# Swapping side chains on an antibody against a Leucobacter Fe-S oxidoreductase

The target was an Fe-S oxidoreductase from Leucobacter, or possibly a single domain of it. The site of interest comprised a helix and the loops and strands around it.

Target sequence: MQLGTRWRVGQPPHASVPGALLPLIAAAERQHPEASAWTLTWLEGRPRCALDDLLLVTLDGTESLRASADAPDEDDDDWLS

Starting antibody Fv, with its heavy (VH) and light (VL) variable domains: VH: QVQLVQSGAEVKKPGSSVKVSCKASGGSIRKEIISWVRQAPGQGLEWMGWILLIAGLTNYAQKFQGRVIITADESSNTAYMELNSLKSEDTAVYYCAKETPVYLSVPGPGWAWYIDIWGQGTMVTVSS VL: DIVLTQTPLSLPVSLGDQASISCRSSQSLVYNGSNNYLHWYLQKPGQSPKLLIYKVSNLASGVPDRFSGSGSGTDFTLKISRVEAEDLGVYFCSQSQQNPELTFGAGTKLELK

Predicted structure:
Amino acid sequence: MQLGTRWRVGQPPHASVPGALLPLIAAAERQHPEASAWTLTWLEGRPRCALDDLLLVTLDGTESLRASADAPDEDDDDWLS
Amino acid sequence: QVQLVQSGAEVKKPGSSVKVSCKASGGSIRKEIISWVRQAPGQGLEWMGWILLIAGLTNYAQKFQGRVIITADESSNTAYMELNSLKSEDTAVYYCAKETPVYLSVPGPGWAWYIDIWGQGTMVTVSS
Amino acid sequence: DIVLTQTPLSLPVSLGDQASISCRSSQSLVYNGSNNYLHWYLQKPGQSPKLLIYKVSNLASGVPDRFSGSGSGTDFTLKISRVEAEDLGVYFCSQSQQNPELTFGAGTKLELK
Repeated sequence: MQLGTRWRVGQPPHASVPGALLPLIAAAERQHPEASAWTLTWLEGRPRCALDDLLLVTLDGTESLRASADAPDEDDDDWLS
Repeated sequence: QVQLVQSGAEVKKPGSSVKVSCKASGGSIRKEIISWVRQAPGQGLEWMGWILLIAGLTNYAQKFQGRVIITADESSNTAYMELNSLKSEDTAVYYCAKETPVYLSVPGPGWAWYIDIWGQGTMVTVSS
Repeated sequence: DIVLTQTPLSLPVSLGDQASISCRSSQSLVYNGSNNYLHWYLQKPGQSPKLLIYKVSNLASGVPDRFSGSGSGTDFTLKISRVEAEDLGVYFCSQSQQNPELTFGAGTKLELK
């Protein structure tokens, strides 16, 4: 099932990306030249553009995915058991 | 139209710091890409870094990483550039500027970045 | 660090002259197979700089066609076919190829003889 759309860094953003996100997308690519791809998804009608696992761009701004991901409890290896 | 007005000229001693302000009018700084560019006498312009306040993004030129801090304050509609550990080579006119990215397919695909609006410049002189 | 060297630093002209300004890059401005990201700005006396030409040869909106840009690799040229009084000021080249870094030339002052 395709709920999102992908495009590579350096290629035109997909046509369905709202124009208001374009400056944020451009700034994120400028900040992360090593990144490879974007994924557009929609949550409750709101667009969400993820740059790899690094950043999430929304109409409200940009959020680091590495810093904003809830870190699992590092002594929580019982997930494996 | 956004206009950028900078703080006045400064004279600094080596080893000190300077903080130049850039007040926007005619629009909110929150959604603008504000960059800082300097020009040493007889030299080219050097891009120092940028901030996009709404996104919480900053980026610094490699040459200035560890010495430059770029911030912005939405309530005063002002961006700031602080340069630490000043040397005589830091003597320059410092500009704040608004950048606009645009996607171009011609002559080839990619982002082009251009500076739309410049502040008037702030002379910083570093001498004993 | 990419250095852009502009020549001449000062260019005295009479109105109606042709003018030619050079910008030389210390490194090739071809990135990832894309064309050069070399831009030109004009700062008129008492005004902020404005974009004239982007990506070597594309005129910005509202720029008269007496302006043209050319070049590739390391050598770039801005030309004015017939200088008018409103063209006087300082011309800067810039590059935007190497993210996140931008680089600018020292400027060329176009002034009346």

Numbering is sequential along each chain and follows no antibody scheme. The target's helix included Leu22 through Gln31, with loops nearby at Val9 through Pro13 and around Asp60.

A script chose the swaps, making each variant from the best design so far, called the incumbent. All structures and outcomes were computed, so experiments might tell a different story.

## 1. VH Tyr103Leu + VL Glu101Pro

Against the target, this variant was predicted to perform worse than the starting design. The swaps removed an aromatic ring from CDR-H3 and a negative charge from CDR-L3. Neither design could be placed reliably on the target, so contacts offered no explanation. The starting design remained the incumbent.

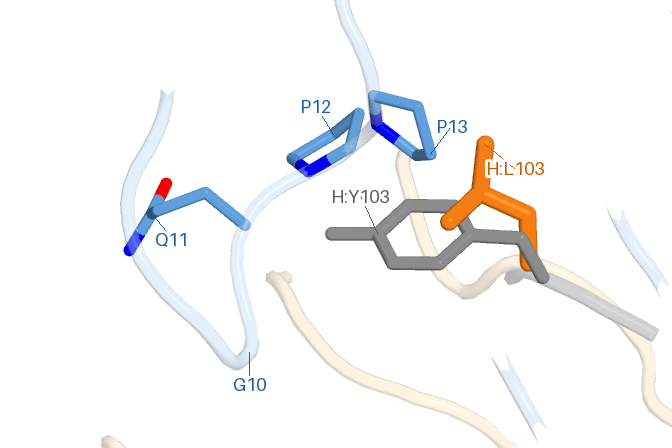
VH Tyr103Leu near target Gly10 through Pro13, with the old side chain in gray, the new one in orange and target residues in blue. These views use one predicted model apiece and draw its polar contacts as dashes; the text follows the consensus of the predictions, so the two can differ.

## 2. VH Leu52Phe

Compared with the incumbent, VH Leu52Phe came out far better in the predictions and was carried forward. The antibody now had a well-defined position, with the new CDR-H2 ring resting against Pro23, Leu24 and Ala27 of the target helix. Both side chains are hydrophobic, but phenylalanine's broad, flat face probably covered this nonpolar patch more fully.

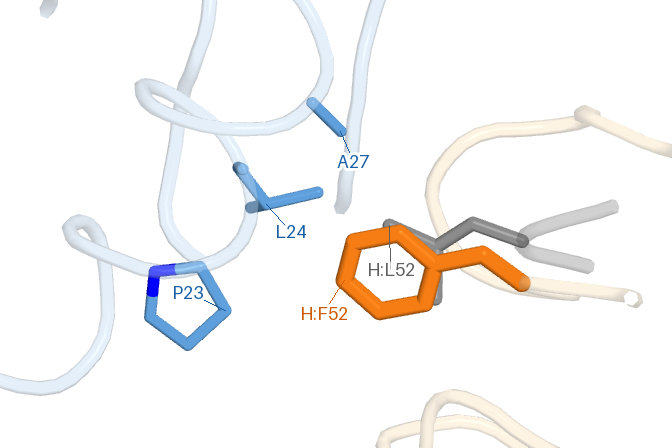
VH Leu52Phe beside target Pro23, Leu24 and Ala27.

## 3. VH Tyr103Ile + VL Leu102Val

The modelled interaction suffered badly with this pair, and the incumbent stayed. VH Tyr103 had lain along target Gly10 through Pro13 and hydrogen-bonded to the Gly10 backbone, whereas the shorter isoleucine reached only Pro12 and Pro13. VL position 102, in CDR-L3, grazed target Arg30 with either side chain.

VH Trp50 gained contact with target Arg30, and VH Asn59 a hydrogen bond to target Gln31. Reduced coverage of the target loop may have outweighed these gains, though neither swap was tested alone.

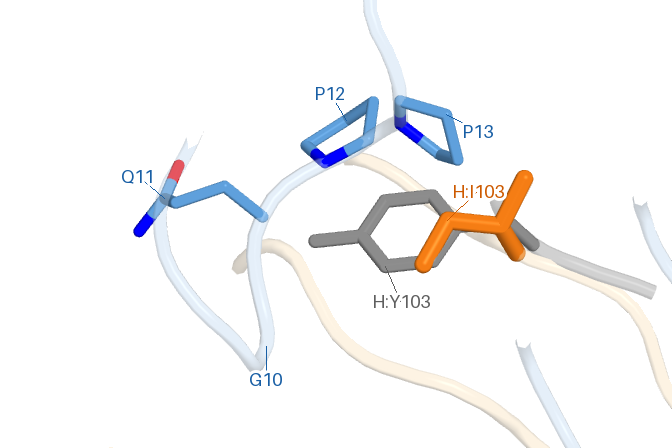
VH Tyr103Ile beside target Gly10, Gln11, Pro12 and Pro13.

## 4. VL Asn99His + VL Glu101Tyr

Predicted affinity increased with these CDR-L3 swaps, and both entered the incumbent. VL Asn99 had leaned against target Arg30, while histidine made a backbone hydrogen bond with it. VL Glu101 had only brushed that arginine, and the tyrosine found no consistent partner.

Meanwhile, target Arg30 lost its salt bridge with VH Glu99 and its backbone hydrogen bond with VL Pro100. These mixed changes did not readily explain the improvement.

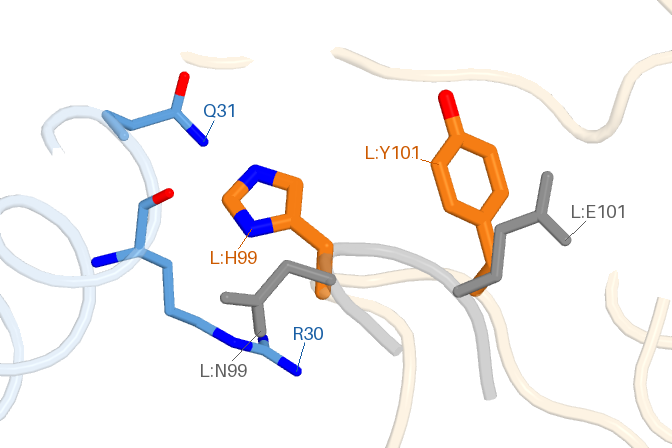
VL Asn99His + VL Glu101Tyr near target Arg30 and Gln31.

## 5. VH Trp111Val

The VH Trp111Val variant was predicted to perform far worse than the incumbent and was dropped. This CDR-H3 tryptophan had touched target Pro13, Leu22 and Ala26 and hydrogen-bonded to Glu29. With valine, the antibody's placement became uncertain. Such a small side chain probably could not span the target's loop and helix as the indole ring had.

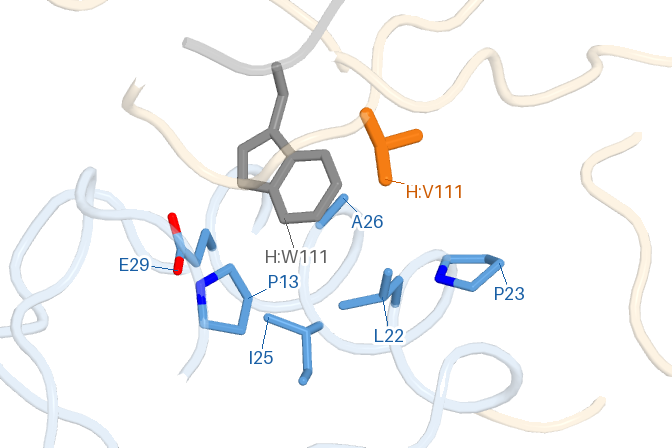
VH Trp111Val among target Pro13, Leu22, Ala26, Glu29 and their neighbours.

## 6. VH Leu57Gly + VH Tyr103Lys

Set against the incumbent, this pair gave a far worse prediction and was discarded. VH Leu57, in CDR-H2, had contacted target Gln31, and VH Tyr103 had covered target Gly10 through Pro13. No dependable complex emerged afterward. Removing a side chain or bringing a charge to that uncharged stretch could each have contributed.

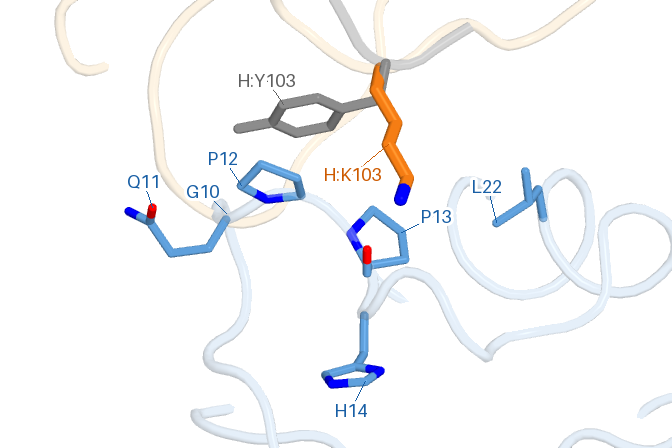
VH Tyr103Lys, overlaid on the earlier design's pose, near target Gly10 through His14 and Leu22.

## 7. VH Phe52Asn + VH Tyr103Ile

The computed interaction suffered heavily, so neither swap was kept. The variant gave up both the ring on target Pro23, Leu24 and Ala27 and the ring along Gly10 through Pro13, and it had no clear binding geometry. Small, polar asparagine seemed a poor match for the nonpolar helix patch, but its effect could not be separated from the isoleucine's.

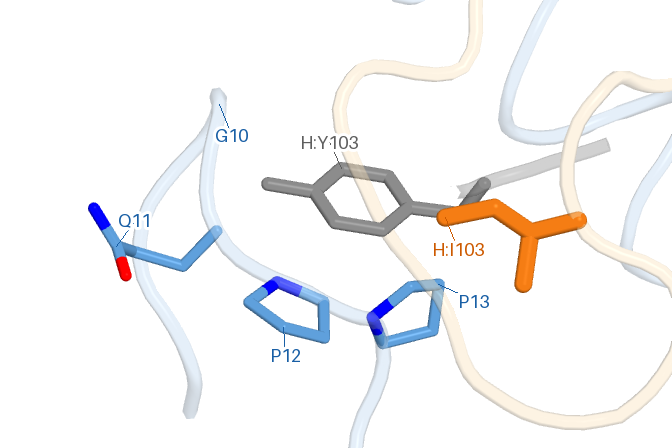
VH Tyr103Ile, overlaid on the earlier design's pose, beside target Gly10 through Pro13.

## 8. VH Tyr103Thr

Expected affinity decreased sharply with VH Tyr103Thr, and the incumbent held. Tyrosine had supplied packing along the target loop and a hydrogen bond to Gly10, while the threonine variant could not be positioned with confidence. This lone swap showed that the position mattered in its own right. Threonine was probably too short to lie along the loop.

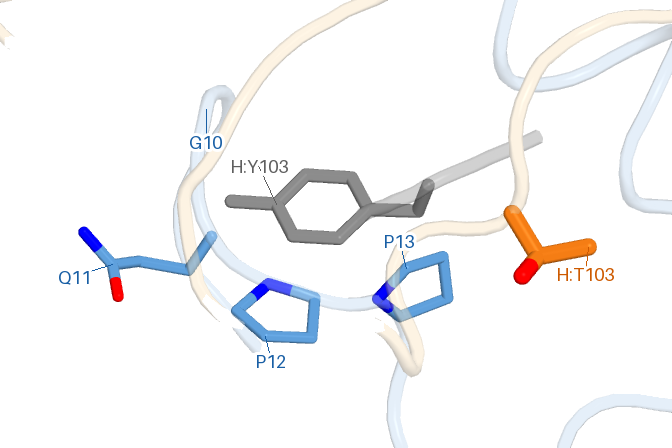
VH Tyr103Thr, overlaid on the earlier design's pose, beside target Gly10 through Pro13.

## 9. VH Ala55Trp

Against the target, VH Ala55Trp was predicted to perform far worse and was set aside. The CDR-H2 alanine had only skimmed target Leu24 and Thr62, and tryptophan left the complex poorly defined. Light contact need not mean spare room, and the bulky indole may have crowded this part of the site.

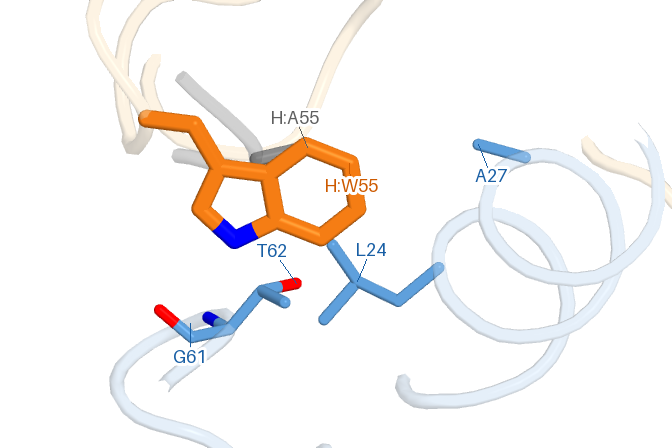
VH Ala55Trp, overlaid on the earlier design's pose, near target Leu24, Ala27, Gly61 and Thr62.

## 10. VH Trp111Phe

Relative to the incumbent, VH Trp111Phe came out worse in the predictions, so tryptophan stayed. Phenylalanine retained target Pro13 and Ala26 and picked up Ile25, but lost Leu22 and the hydrogen bond to Glu29. Elsewhere, VL Gln97 gained a backbone hydrogen bond with target Arg30, and VH Tyr103 stopped packing against target Gly10. The penalty was milder than valine's, suggesting that a smaller ring could do part of the indole's job.

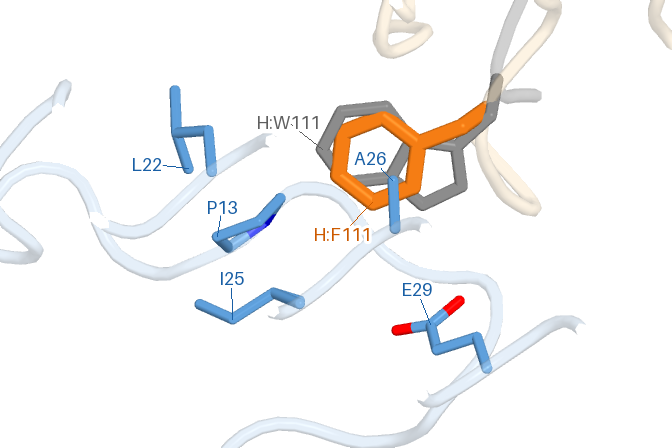
VH Trp111Phe among target Pro13, Leu22, Ile25, Ala26 and Glu29.

## 11. VH Phe52Leu

The predicted interaction suffered greatly when VH Phe52 reverted to leucine, and the reversal was rejected. Without the ring against target Pro23, Leu24 and Ala27, the antibody again lacked a settled position. This mirrored variant 2 and indicated that the intervening VL swaps could not stand in for the phenylalanine.

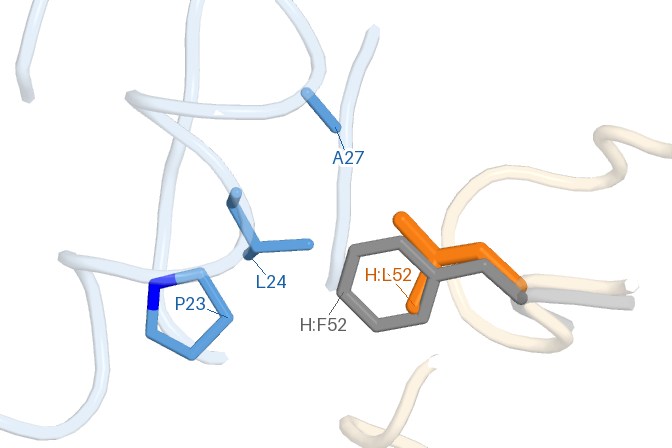
VH Phe52Leu beside target Pro23, Leu24 and Ala27.

## 12. VH Leu57Tyr

Computed affinity decreased steeply with VH Leu57Tyr, leaving the incumbent unchanged. Leucine had rested against target Gln31, but the tyrosine variant yielded no trustworthy arrangement to inspect. Its hydroxyl may have been hard to accommodate, since burying a polar group without a partner is costly.

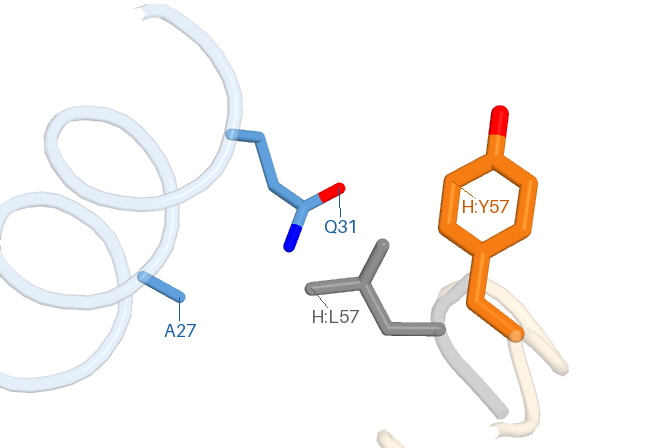
VH Leu57Tyr, overlaid on the earlier design's pose, near target Ala27 and Gln31.

## 13. VH Leu57Phe + VL His99Asn

This variant was predicted to perform better against the target and became the incumbent. Where leucine had met only target Gln31, VH Phe57 also covered Ala27 and Ala28. VL position 99, restored to asparagine, lost its backbone hydrogen bond with target Arg30 and made no lasting contact.

VH Trp50 also settled against target Ala27 and Arg30, and VH Ala55 gained a backbone hydrogen bond with target Thr62. Broader helix coverage plausibly helped, and the contrast with tyrosine hinted at a preference for a nonpolar ring, but the paired swaps left the credit uncertain.

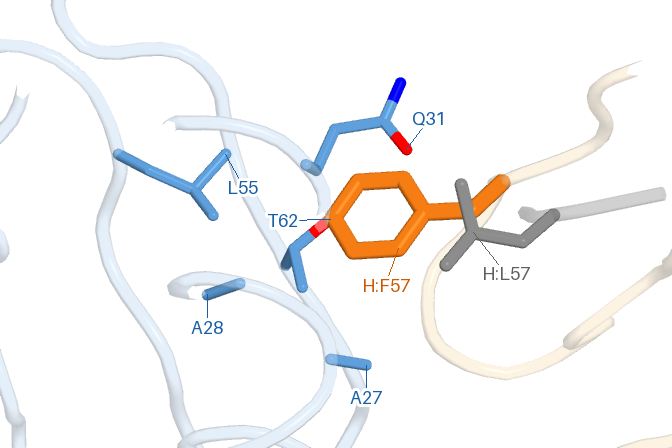
VH Leu57Phe near target Ala27, Ala28, Gln31, Leu55 and Thr62.

## 14. VH Pro101Val

The predictions rated VH Pro101Val about equivalent to the incumbent, which stayed. Both residues at this CDR-H3 position sat against target Pro23 and Ala26, although the variant lost the contact between VH Trp50 and target Ala27. A compact nonpolar side chain seemed sufficient, even without proline's rigidity.

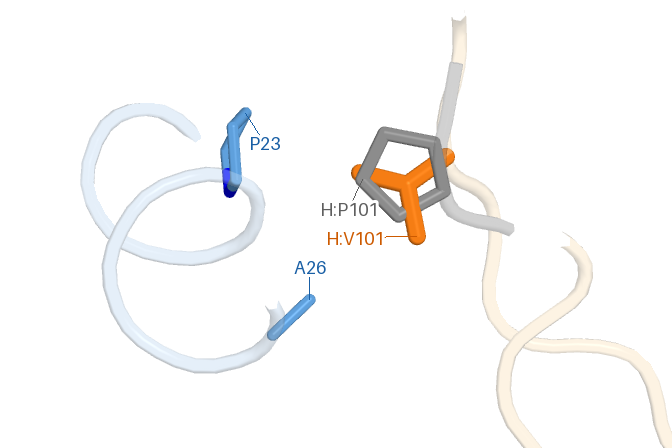
VH Pro101Val beside target Pro23 and Ala26.

## 15. VH Ala55Gly + VH Tyr103Leu

The modelled interaction suffered severely, and both swaps were dropped. Glycine preserved the backbone hydrogen bond with target Thr62. Leucine, however, touched only target Pro12, giving up tyrosine's contacts with Gly10, Gln11 and Pro13, hydrogen bond included. That retreat was the visible loss, though glycine's added flexibility might also have mattered.

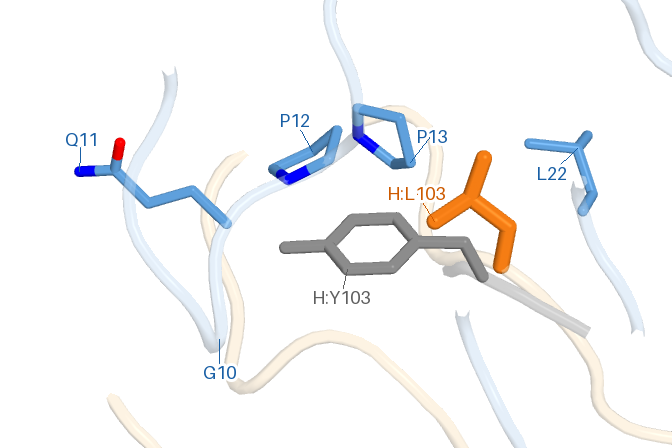
VH Tyr103Leu near target Gly10 through Pro13 and Leu22.

## 16. VH Tyr103Met

Predicted affinity was roughly maintained with VH Tyr103Met, though the incumbent kept its tyrosine. Methionine lay against target Gln11 and Pro12, without the Gly10 and Pro13 contacts. Neither an aromatic ring nor the hydrogen bond therefore appeared essential. A long, uncharged side chain may have been enough, and methionine notably reached target Gln11, which isoleucine and leucine had missed.

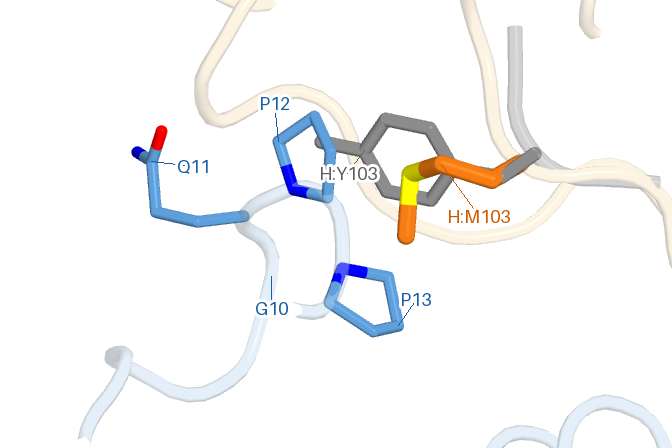
VH Tyr103Met beside target Gly10 through Pro13.

## 17. VH Ala55Tyr + VL Tyr31Val

Against the target, this pair was predicted to perform far worse and was not retained. VH Ala55 had made a backbone hydrogen bond with target Thr62, while VL Tyr31, in CDR-L1, had scarcely reached target Val9. The variant could not be placed reliably. Crowding at VH position 55 would fit the earlier tryptophan result, but the VL swap could have contributed too.

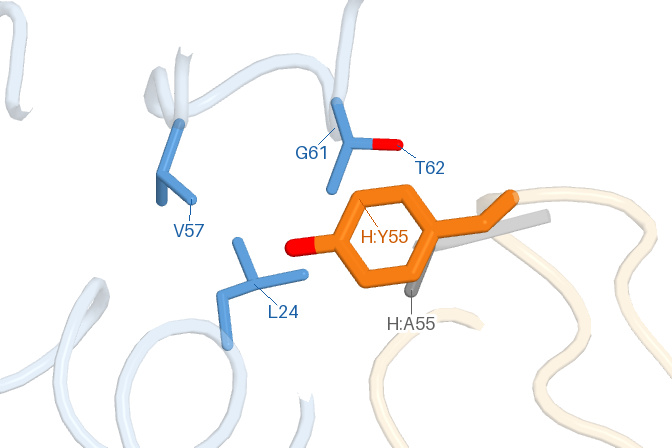
VH Ala55Tyr, overlaid on the earlier design's pose, near target Leu24, Val57, Gly61 and Thr62.

## 18. VH Phe52Leu + VH Pro101Phe

Compared with the incumbent, this variant was computed to be far worse and was rejected. VH Phe101 kept proline's contacts with target Pro23 and Ala26 and added Leu22. VH Leu52, however, lost target Pro23 and only grazed Leu24 and Ala27.

VH Arg30 also lost its hydrogen bond to the target Asp60 backbone, and VH Tyr103 lost its bond to target Gly10 and its contact with Gln11. Given variant 11, the leucine could have explained the decline, leaving the effect of VH Phe101 unresolved.

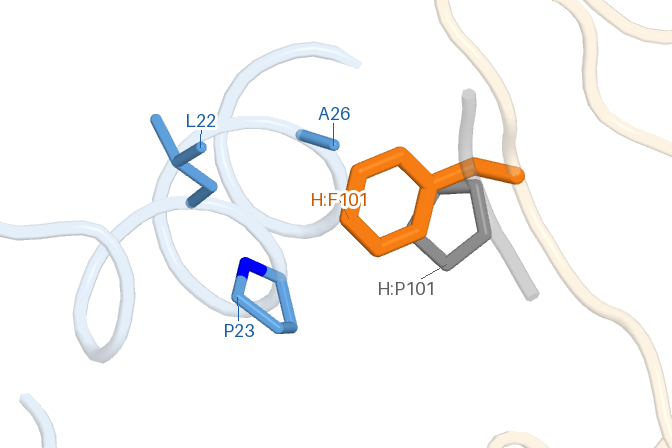
VH Pro101Phe beside target Leu22, Pro23 and Ala26.

## The final design

Variant 13 was the overall best, with a confidently modelled interface and far better predicted binding than the start. Its net changes were VH Leu52Phe + VH Leu57Phe + VL Glu101Tyr.

Final sequence: VH: QVQLVQSGAEVKKPGSSVKVSCKASGGSIRKEIISWVRQAPGQGLEWMGWIFLIAGFTNYAQKFQGRVIITADESSNTAYMELNSLKSEDTAVYYCAKETPVYLSVPGPGWAWYIDIWGQGTMVTVSS VL: DIVLTQTPLSLPVSLGDQASISCRSSQSLVYNGSNNYLHWYLQKPGQSPKLLIYKVSNLASGVPDRFSGSGSGTDFTLKISRVEAEDLGVYFCSQSQQNPYLTFGAGTKLELK

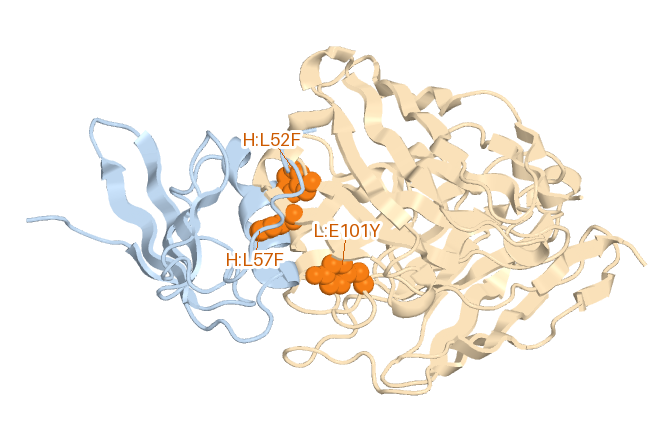
The whole final complex, with the target in pale blue, the antibody in pale orange and side chains that differ from the start as orange spheres.

## What this target wants from a binder

The predictions favored aromatic coverage of the target helix. The clearest cases were VH Phe52, on target Pro23, Leu24 and Ala27, and VH Trp111, bridging target Pro13, Leu22 and Ala26. VH Trp50, Phe57 and Trp113 extended that surface, though their contributions were never isolated. Compact proline or valine suited VH position 101, while long, uncharged tyrosine or methionine suited VH position 103 along the target loop.

Polar contacts of untested individual value completed the final model. VH Glu99 again formed a salt bridge with target Arg30, and VL Tyr101 now lay against that arginine, hydrogen-bonding to its backbone and to target Gln31. VH Arg30 bonded to the backbone of target Asp60, and VH Ala55 made a backbone hydrogen bond with target Thr62.

The predictions argued against smaller side chains at VH positions 52 and 111, tyrosine at VH position 57, and threonine, or probably other short, branched residues, at VH position 103. They also disfavored bulky rings at VH position 55, where alanine remained the best choice tried.